# Binding a mixed surface on ubiquitin-related modifier 1 homolog

This site on the eukaryotic ubiquitin-related modifier 1 homolog posed two chemical demands side by side. Its strands presented leucines, which pack well against nonpolar groups, while a neighbouring acidic loop offered carboxylates and backbone groups that need polar partners if buried. A binder had to serve both with one surface.

Target sequence: MVWVYLQFSGGLETLFDNVKSHKVDIPSKKPDRTTVKSVVSYIQKKMLKKNPEMFLKGKELRPGILVLINDIDWELGGKEECIVESNDVVLFLSTLHGG

Starting binder, an 80-residue helical miniprotein: QSDFDDEEDELAFLAVRIRSRFPGREARELKKQARKLRSFRQKIIAIAKDNPETRRQLEKIYRKTYARFRAEVRAVEARQ

Here is the predicted structure of the unmutated complex.
Amino acid sequence: MVWVYLQFSGGLETLFDNVKSHKVDIPSKKPDRTTVKSVVSYIQKKMLKKNPEMFLKGKELRPGILVLINDIDWELGGKEECIVESNDVVLFLSTLHGG
Amino acid sequence: QSDFDDEEDELAFLAVRIRSRFPGREARELKKQARKLRSFRQKIIAIAKDNPETRRQLEKIYRKTYARFRAEVRAVEARQ
């Protein structure tokens, strides 16, 4: 198990009853290989109830959502393949805000 | 503050300065980090003006990350 803080902003918090930060345990058979992809799968299966299209396009994260791991853009670590470790803060932030 | 978009691109200057001060692999890794932070800043600038809460949040994160990076560069300089 790897535990992380999941944070949602830019309107994404509305998918989770406006709770902005969630401490969660991510199931993993190989904790040293727990990735952002694993986190997204957890969110899809255990946390998303309504309006999943605001978060996902198919099984992938919707374009226009920024992902920061401990304030670092996930593109620095390989996007979906970025390794997450216990005590990490993973921020999902929607940049697609219509007026 | 609205001048985030208009600020001089200090990361470009810092990347050049890093290369001139640190030879080899260490300089390349710091330069790579500087350029990726610059790319992150460009993403923030591209966000539409009608999303000021998101921009403000990301600007704060960028400035914190930039400060940590500058401190890393200074720490590397002190070890030379």

All structures were computed, and each binding outcome was a judgement of a predicted interface, with nothing measured. Every step changed the template, meaning the best design up to that point. Changes always refer to the binder, and target residues are identified as such.

## The strand leucines and the acidic loop

The first step was T54->N/I61->L, in the binder's third helix. T54 had rested on target L93, and I61 on target L68 and D71. Predicted binding was far weaker, with no reliable docking arrangement. Asparagine may have been too polar beside a leucine, or the different branching at 61 may have spoiled the fit.

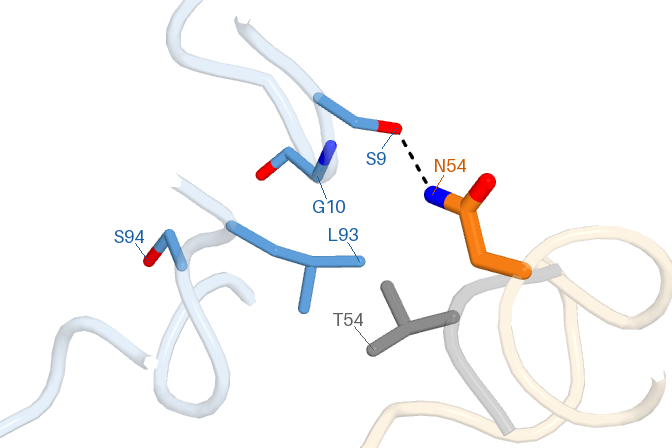
T54->N near target S9, L93 and S94, with the old side chain gray, the new one orange and target residues blue. In every panel, a dashed line is a polar contact in that particular model; only those that persist from model to model count as bonds in the text.

K36->W/N51->L/T54->M replaced residues lying against target L76, H97 and L93, respectively. The result was a much poorer predicted binder that the model could not place with confidence. Added hydrophobicity was evidently not enough, although no single change could be blamed.

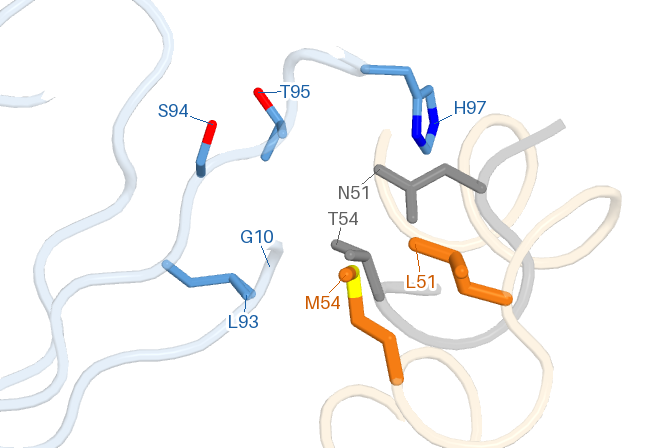
T54->M and N51->L near target L93, T95 and H97.

In T54->F/Q57->F/T65->E, the first two positions had touched target L93. Q57 had also hydrogen-bonded to target S9, and T65 to the backbone of target D71. Predicted binding weakened sharply, and the pose became uncertain. Phenylalanine could not preserve the serine bond, and glutamate probably brought unwelcome negative charge to the acidic loop.

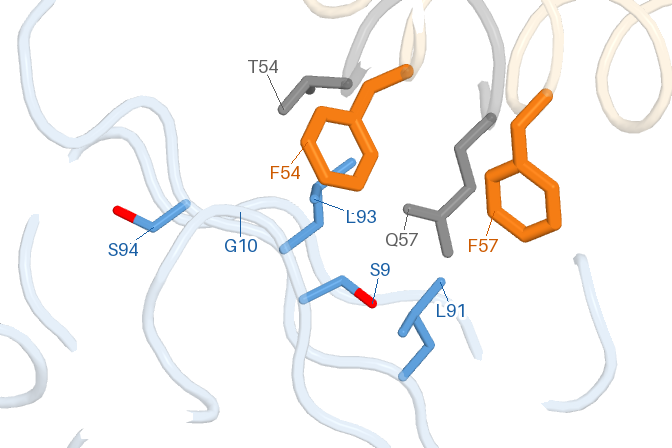
T54->F and Q57->F beside target S9, L91 and L93.

Next came S39->K/F40->Q/T65->A. In the second helix, S39 had lacked a steady partner and F40 had lain against target L68, while T65 still held its bond to the target D71 backbone. Predicted binding was stronger, and this design became the template.

Q40 hydrogen-bonded to the backbone of target D71 and D73 and packed against target I72 and D73. K39 reached target L76, whereas A65 only grazed the loop. Binder K43 added packing on target D73, and binder I47 left target T95. Glutamine's amide probably suited the exposed backbone better than a phenyl ring, though the three changes were not separated.

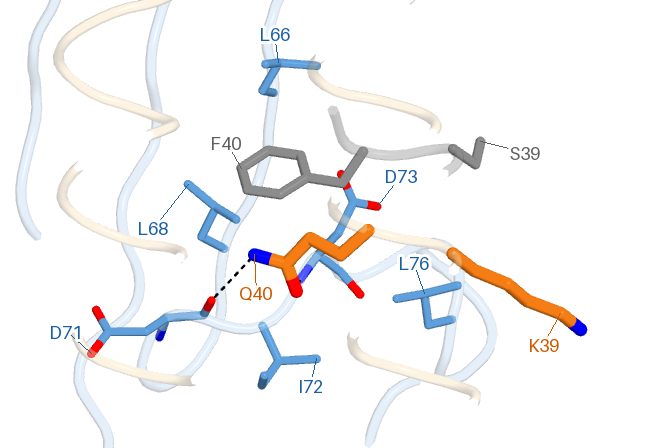
F40->Q and S39->K near target L68, D71, I72, D73 and L76.

K36->R/K39->E/L58->M altered two lysines resting on target L76 and a leucine contacting target L66. Predicted binding fell steeply, leaving no dependable complex. Reversing the charge at 39 may have caused repulsion from target D73 and E75, and methionine may have packed differently from leucine.

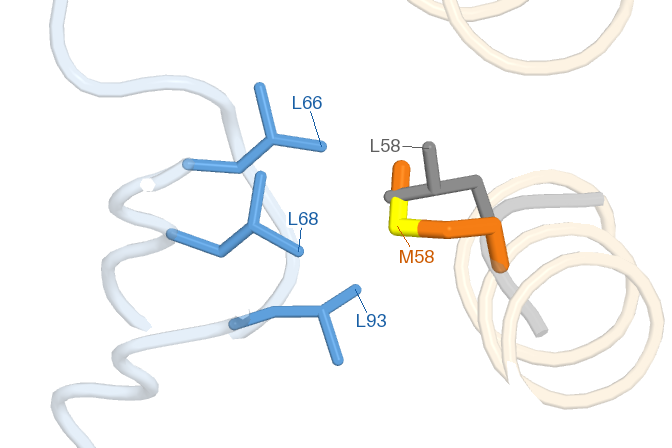
L58->M near target L66, L68 and L93.

Q1->S/Q57->E paired a terminal residue that had no lasting target contact with the glutamine touching target S9 and L93. This was a better predicted binder and took over as the template. E57 kept both contacts, binder D50 gained a backbone hydrogen bond with target H97, and binder L58 regained packing on target L93. A carboxylate may have accepted the serine's hydrogen bond more strongly, but the terminal change could not be excluded as a contributor.

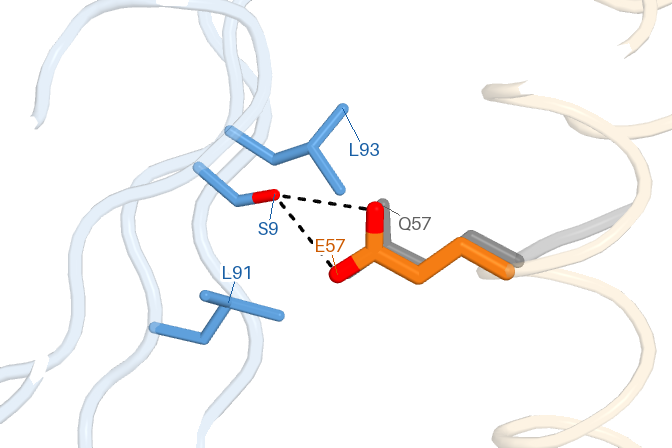
Q57->E beside target S9, L91 and L93.

## The acidic rim and the helices facing it

K36->G/R68->N removed two basic side chains. K36 had leaned on target L76, while R68 had packed and formed a salt bridge with target D71 and hydrogen-bonded to the target N70 backbone. Predicted binding was weaker.

G36 barely reached the target, and N68 had no steady partner. Binder R35 took up contact with target L76 as binder K39 shifted to target D73 and E75, and binder D50 lost its bond to target H97. Since a neighbour partly covered for K36, losing the arginine's reach and charge seemed the likelier cost.

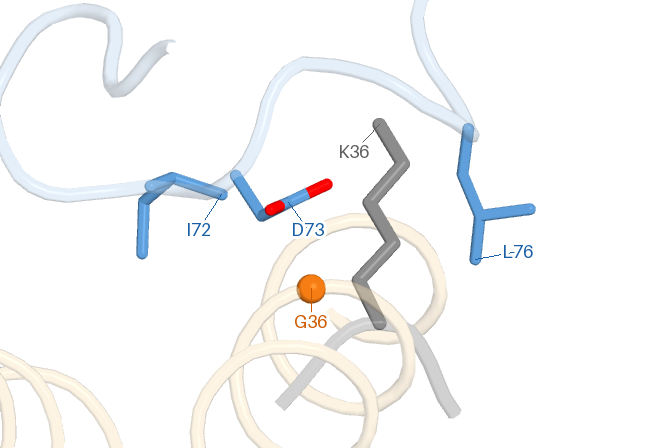
K36->G near target I72, D73 and L76.

L37->I/L58->I exchanged two leucines for their isomer. L37 had only brushed target I72, and L58 had packed against target L66 and L93. The variant was a far poorer predicted binder, without a trustworthy pose. Branching close to the backbone may have disturbed helix packing despite the unchanged size.

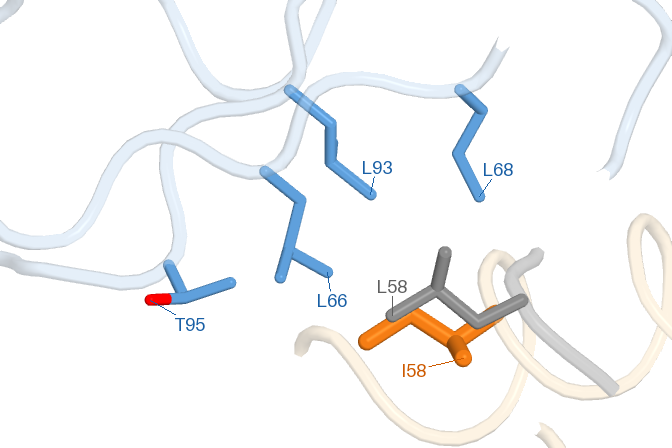
L58->I near target L66, L68, L93 and T95.

K43->P/L58->Y/A65->Y involved the lysine bridging target D73 and E75, the leucine on target L66 and L93, and the alanine just touching target D71 and I72. Predicted binding was much weaker, and docking was unresolved. Proline removed the positive charge and probably distorted the second helix, while the tyrosines may have crowded the interface.

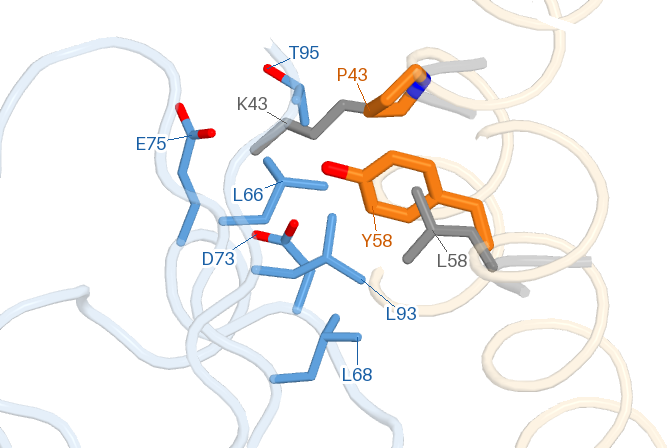
K43->P and L58->Y, overlaid on the earlier design's pose, near target L66, D73, E75 and L93.

K36->G/R41->I/R68->N again replaced the residues contacting target L76, N70 and D71, this time along with R41, which had no steady target partner. It was a poorer predicted binder than the template. Neither I41 nor N68 engaged the target, and G36 scarcely did. Binder R35 again met target L76, binder K39 moved to target E75, and binder E57 lost its packing on target L93. The isoleucine apparently did nothing to offset the other two changes.

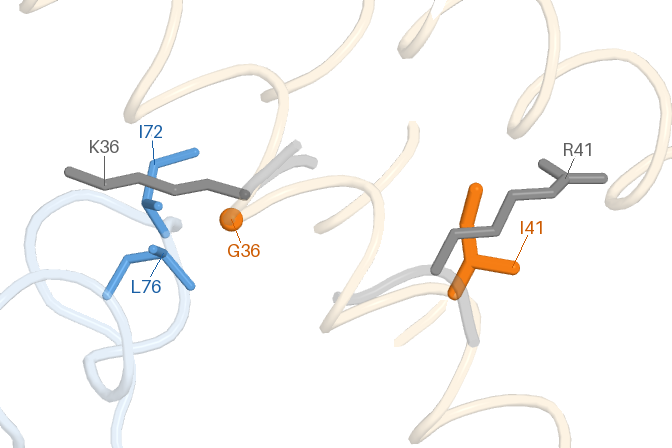
K36->G and R41->I near target I72 and L76.

In L37->I/N51->Q/A65->E, N51 had packed on target H97, while L37 and A65 had lightly touched the target's acidic loop. Predicted binding dropped greatly, and no convincing arrangement emerged. Glutamate at 65 and isoleucine at 37 had each appeared in an earlier loss, so charge repulsion and disturbed helix packing both remained plausible.

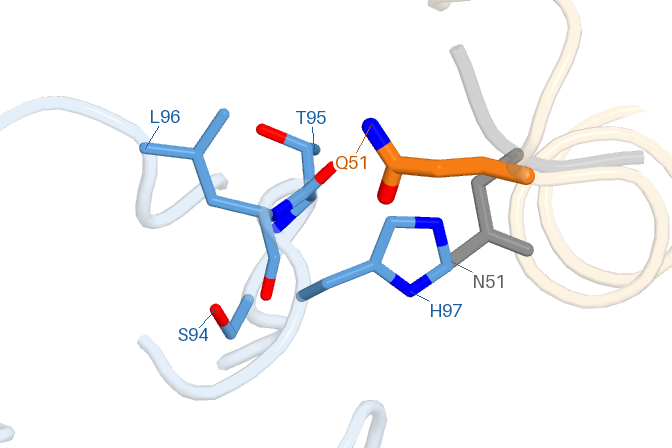
N51->Q, overlaid on the earlier design's pose, near target T95, L96 and H97.

K36->Y/K39->F put aromatic rings in place of the two lysines on target L76. This gave a far poorer predicted binder with an uncertain position on the target. Flexible, positively charged chains probably suited a leucine bordered by acids better than two rigid rings did.

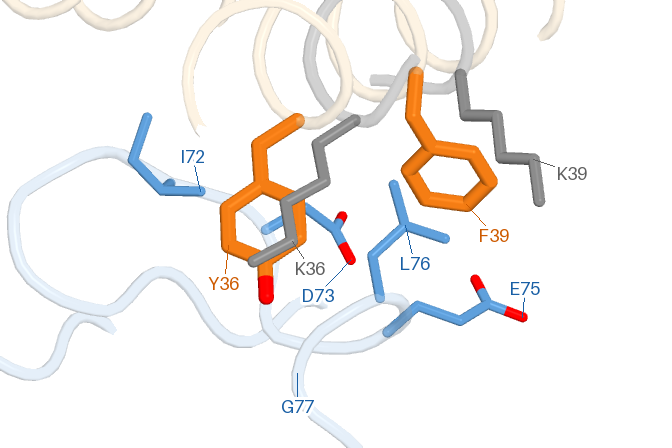
K36->Y and K39->F near target D73, E75 and L76.

E8->A/Q40->F/D50->R changed a first-helix residue without steady target contact, the glutamine bonded to the target D71 and D73 backbone, and the aspartate with a backbone bond to target H97. Predicted binding was far weaker, and the model settled on no firm pose. Losing the amide's hydrogen bonds was a likely contributor, but the starting binder had docked with F40, so that reversal was an incomplete explanation.

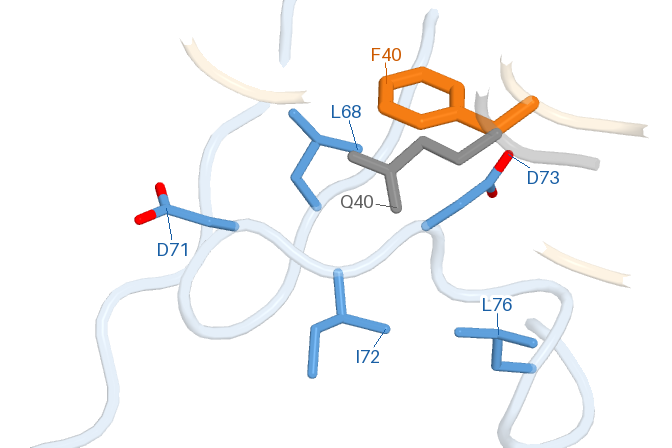
Q40->F near target L68, D71, I72 and D73.

## The target's C-terminal tail and adjoining strands

N51->Y/I61->L/R68->K replaced residues touching target H97, target D71, and target N70 and D71, respectively. The design was a much poorer predicted binder and could not be docked reliably. Lysine kept the charge but lacked arginine's broad hydrogen-bonding group. Leucine at 61 had also featured in an earlier loss, leaving the cause open.

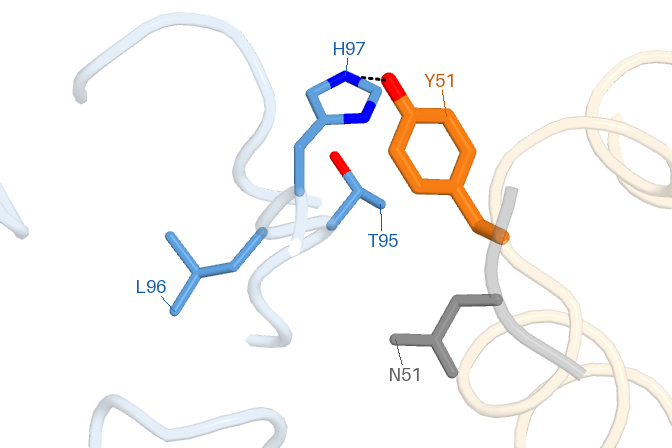
N51->Y near target T95, L96 and H97.

D50->Y/N51->H/K64->R altered two residues contacting target H97 and a lysine salt-bridged to target D71. Predicted binding was about the same, and the template was retained. Y50 had no steady contact, H51 packed on target T95 and bonded to its backbone, and R64 added packing to the salt bridge. These gains may simply have balanced the lost contacts with target H97.

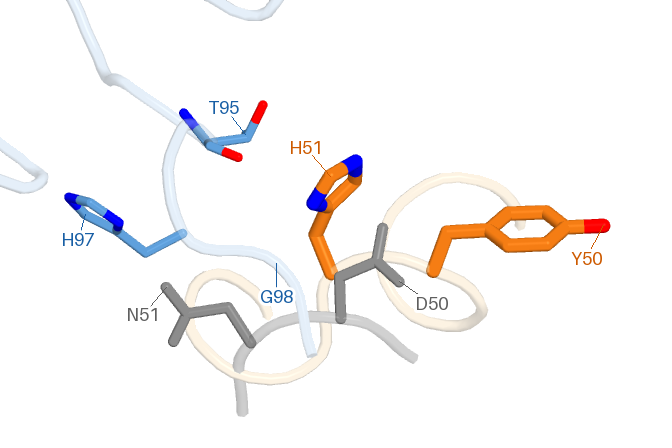
N51->H and D50->Y near target T95, H97 and G98.

D50->A/T54->L/K64->R followed. In the template, D50 had its backbone bond with target H97, T54 only skimmed target L93 and S94, and K64 paired with target D71. Predicted binding strengthened, making this the new template.

L54 packed against target L93 and T95, R64 both packed and paired with target D71, and A50 barely met the tail. Binder K36 gained a bond to the target L76 backbone, binder N51 reached target T95, and binder A65 settled on target D71. Binder L58 lost its contacts with target L66 and L93. Leucine plausibly filled the space over the strand, although the losses involving methionine and phenylalanine at 54 cautioned against crediting hydrophobicity alone.

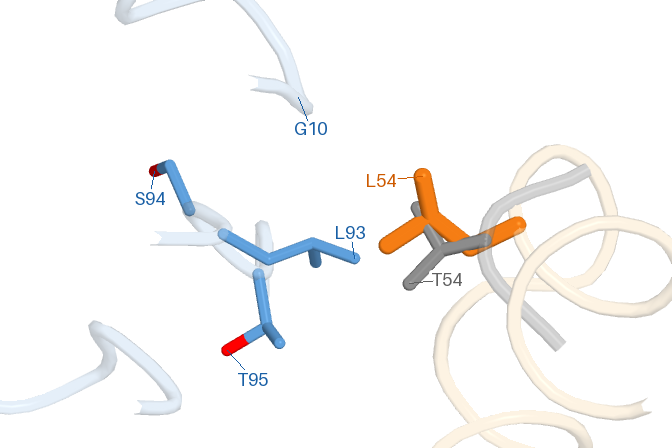
T54->L beside target L93, S94 and T95.

F22->R/K36->G/I44->F changed two residues without steady target contacts, plus the lysine that packed on target L76 and bonded to its backbone. The result was a better predicted binder and was adopted as the template. F44 reached from the second helix onto target L66 and L68, R22 made no lasting contact, and G36 hardly touched target L76. Covering the two leucines with a ring was the likeliest benefit, though it was not isolated. Glycine at 36 was tolerated here, which strengthened the suspicion that R68->N had caused the earlier losses.

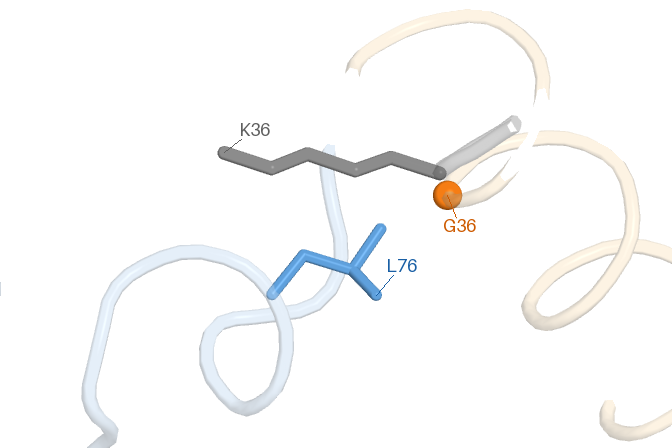
K36->G near target L76.

## The whole interface

That design was the best overall, with a confidently modelled interface and far stronger predicted binding than the start. It carried Q1->S/F22->R/K36->G/S39->K/F40->Q/I44->F/D50->A/T54->L/Q57->E/K64->R/T65->A.

Final binder: SSDFDDEEDELAFLAVRIRSRRPGREARELKKQARGLRKQRQKFIAIAKANPELRRELEKIYRRAYARFRAEVRAVEARQ

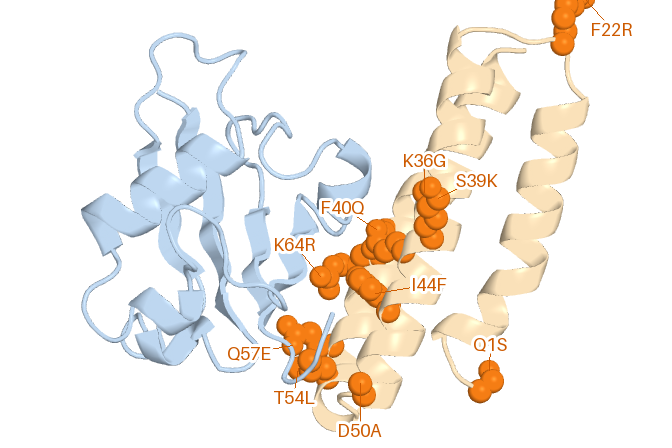
The final complex, with the target pale blue, the binder pale orange and side chains differing from the start shown as orange spheres.

The predictions favored nonpolar cover for the target's strands and the start of its tail. Binder F44 lay over target L66 and L68, I47 over target L66 and T95, L54 over target L93 and T95, and I61 over target L68 and D71. At the edges, they favored hydrogen-bonding groups, with binder E57 meeting target S9 and binder N51 meeting the target L96 backbone.

Along the acidic loop, they favored an amide at binder position 40 for the target D71 and D73 backbone, and a small residue at 65. Long basic side chains supplied the charge: binder K43 for target D73 and E75, and binder R64 and R68 for target D71. Close packing on target L76 appeared dispensable.

The predictions argued against acids at binder positions 39 and 65, aromatic rings at 36 and 39, proline at 43, a shorter side chain at 68, and even conservative swaps at 37, 58 and 61. Each of these warnings came from combined changes, so none was established for a single residue alone.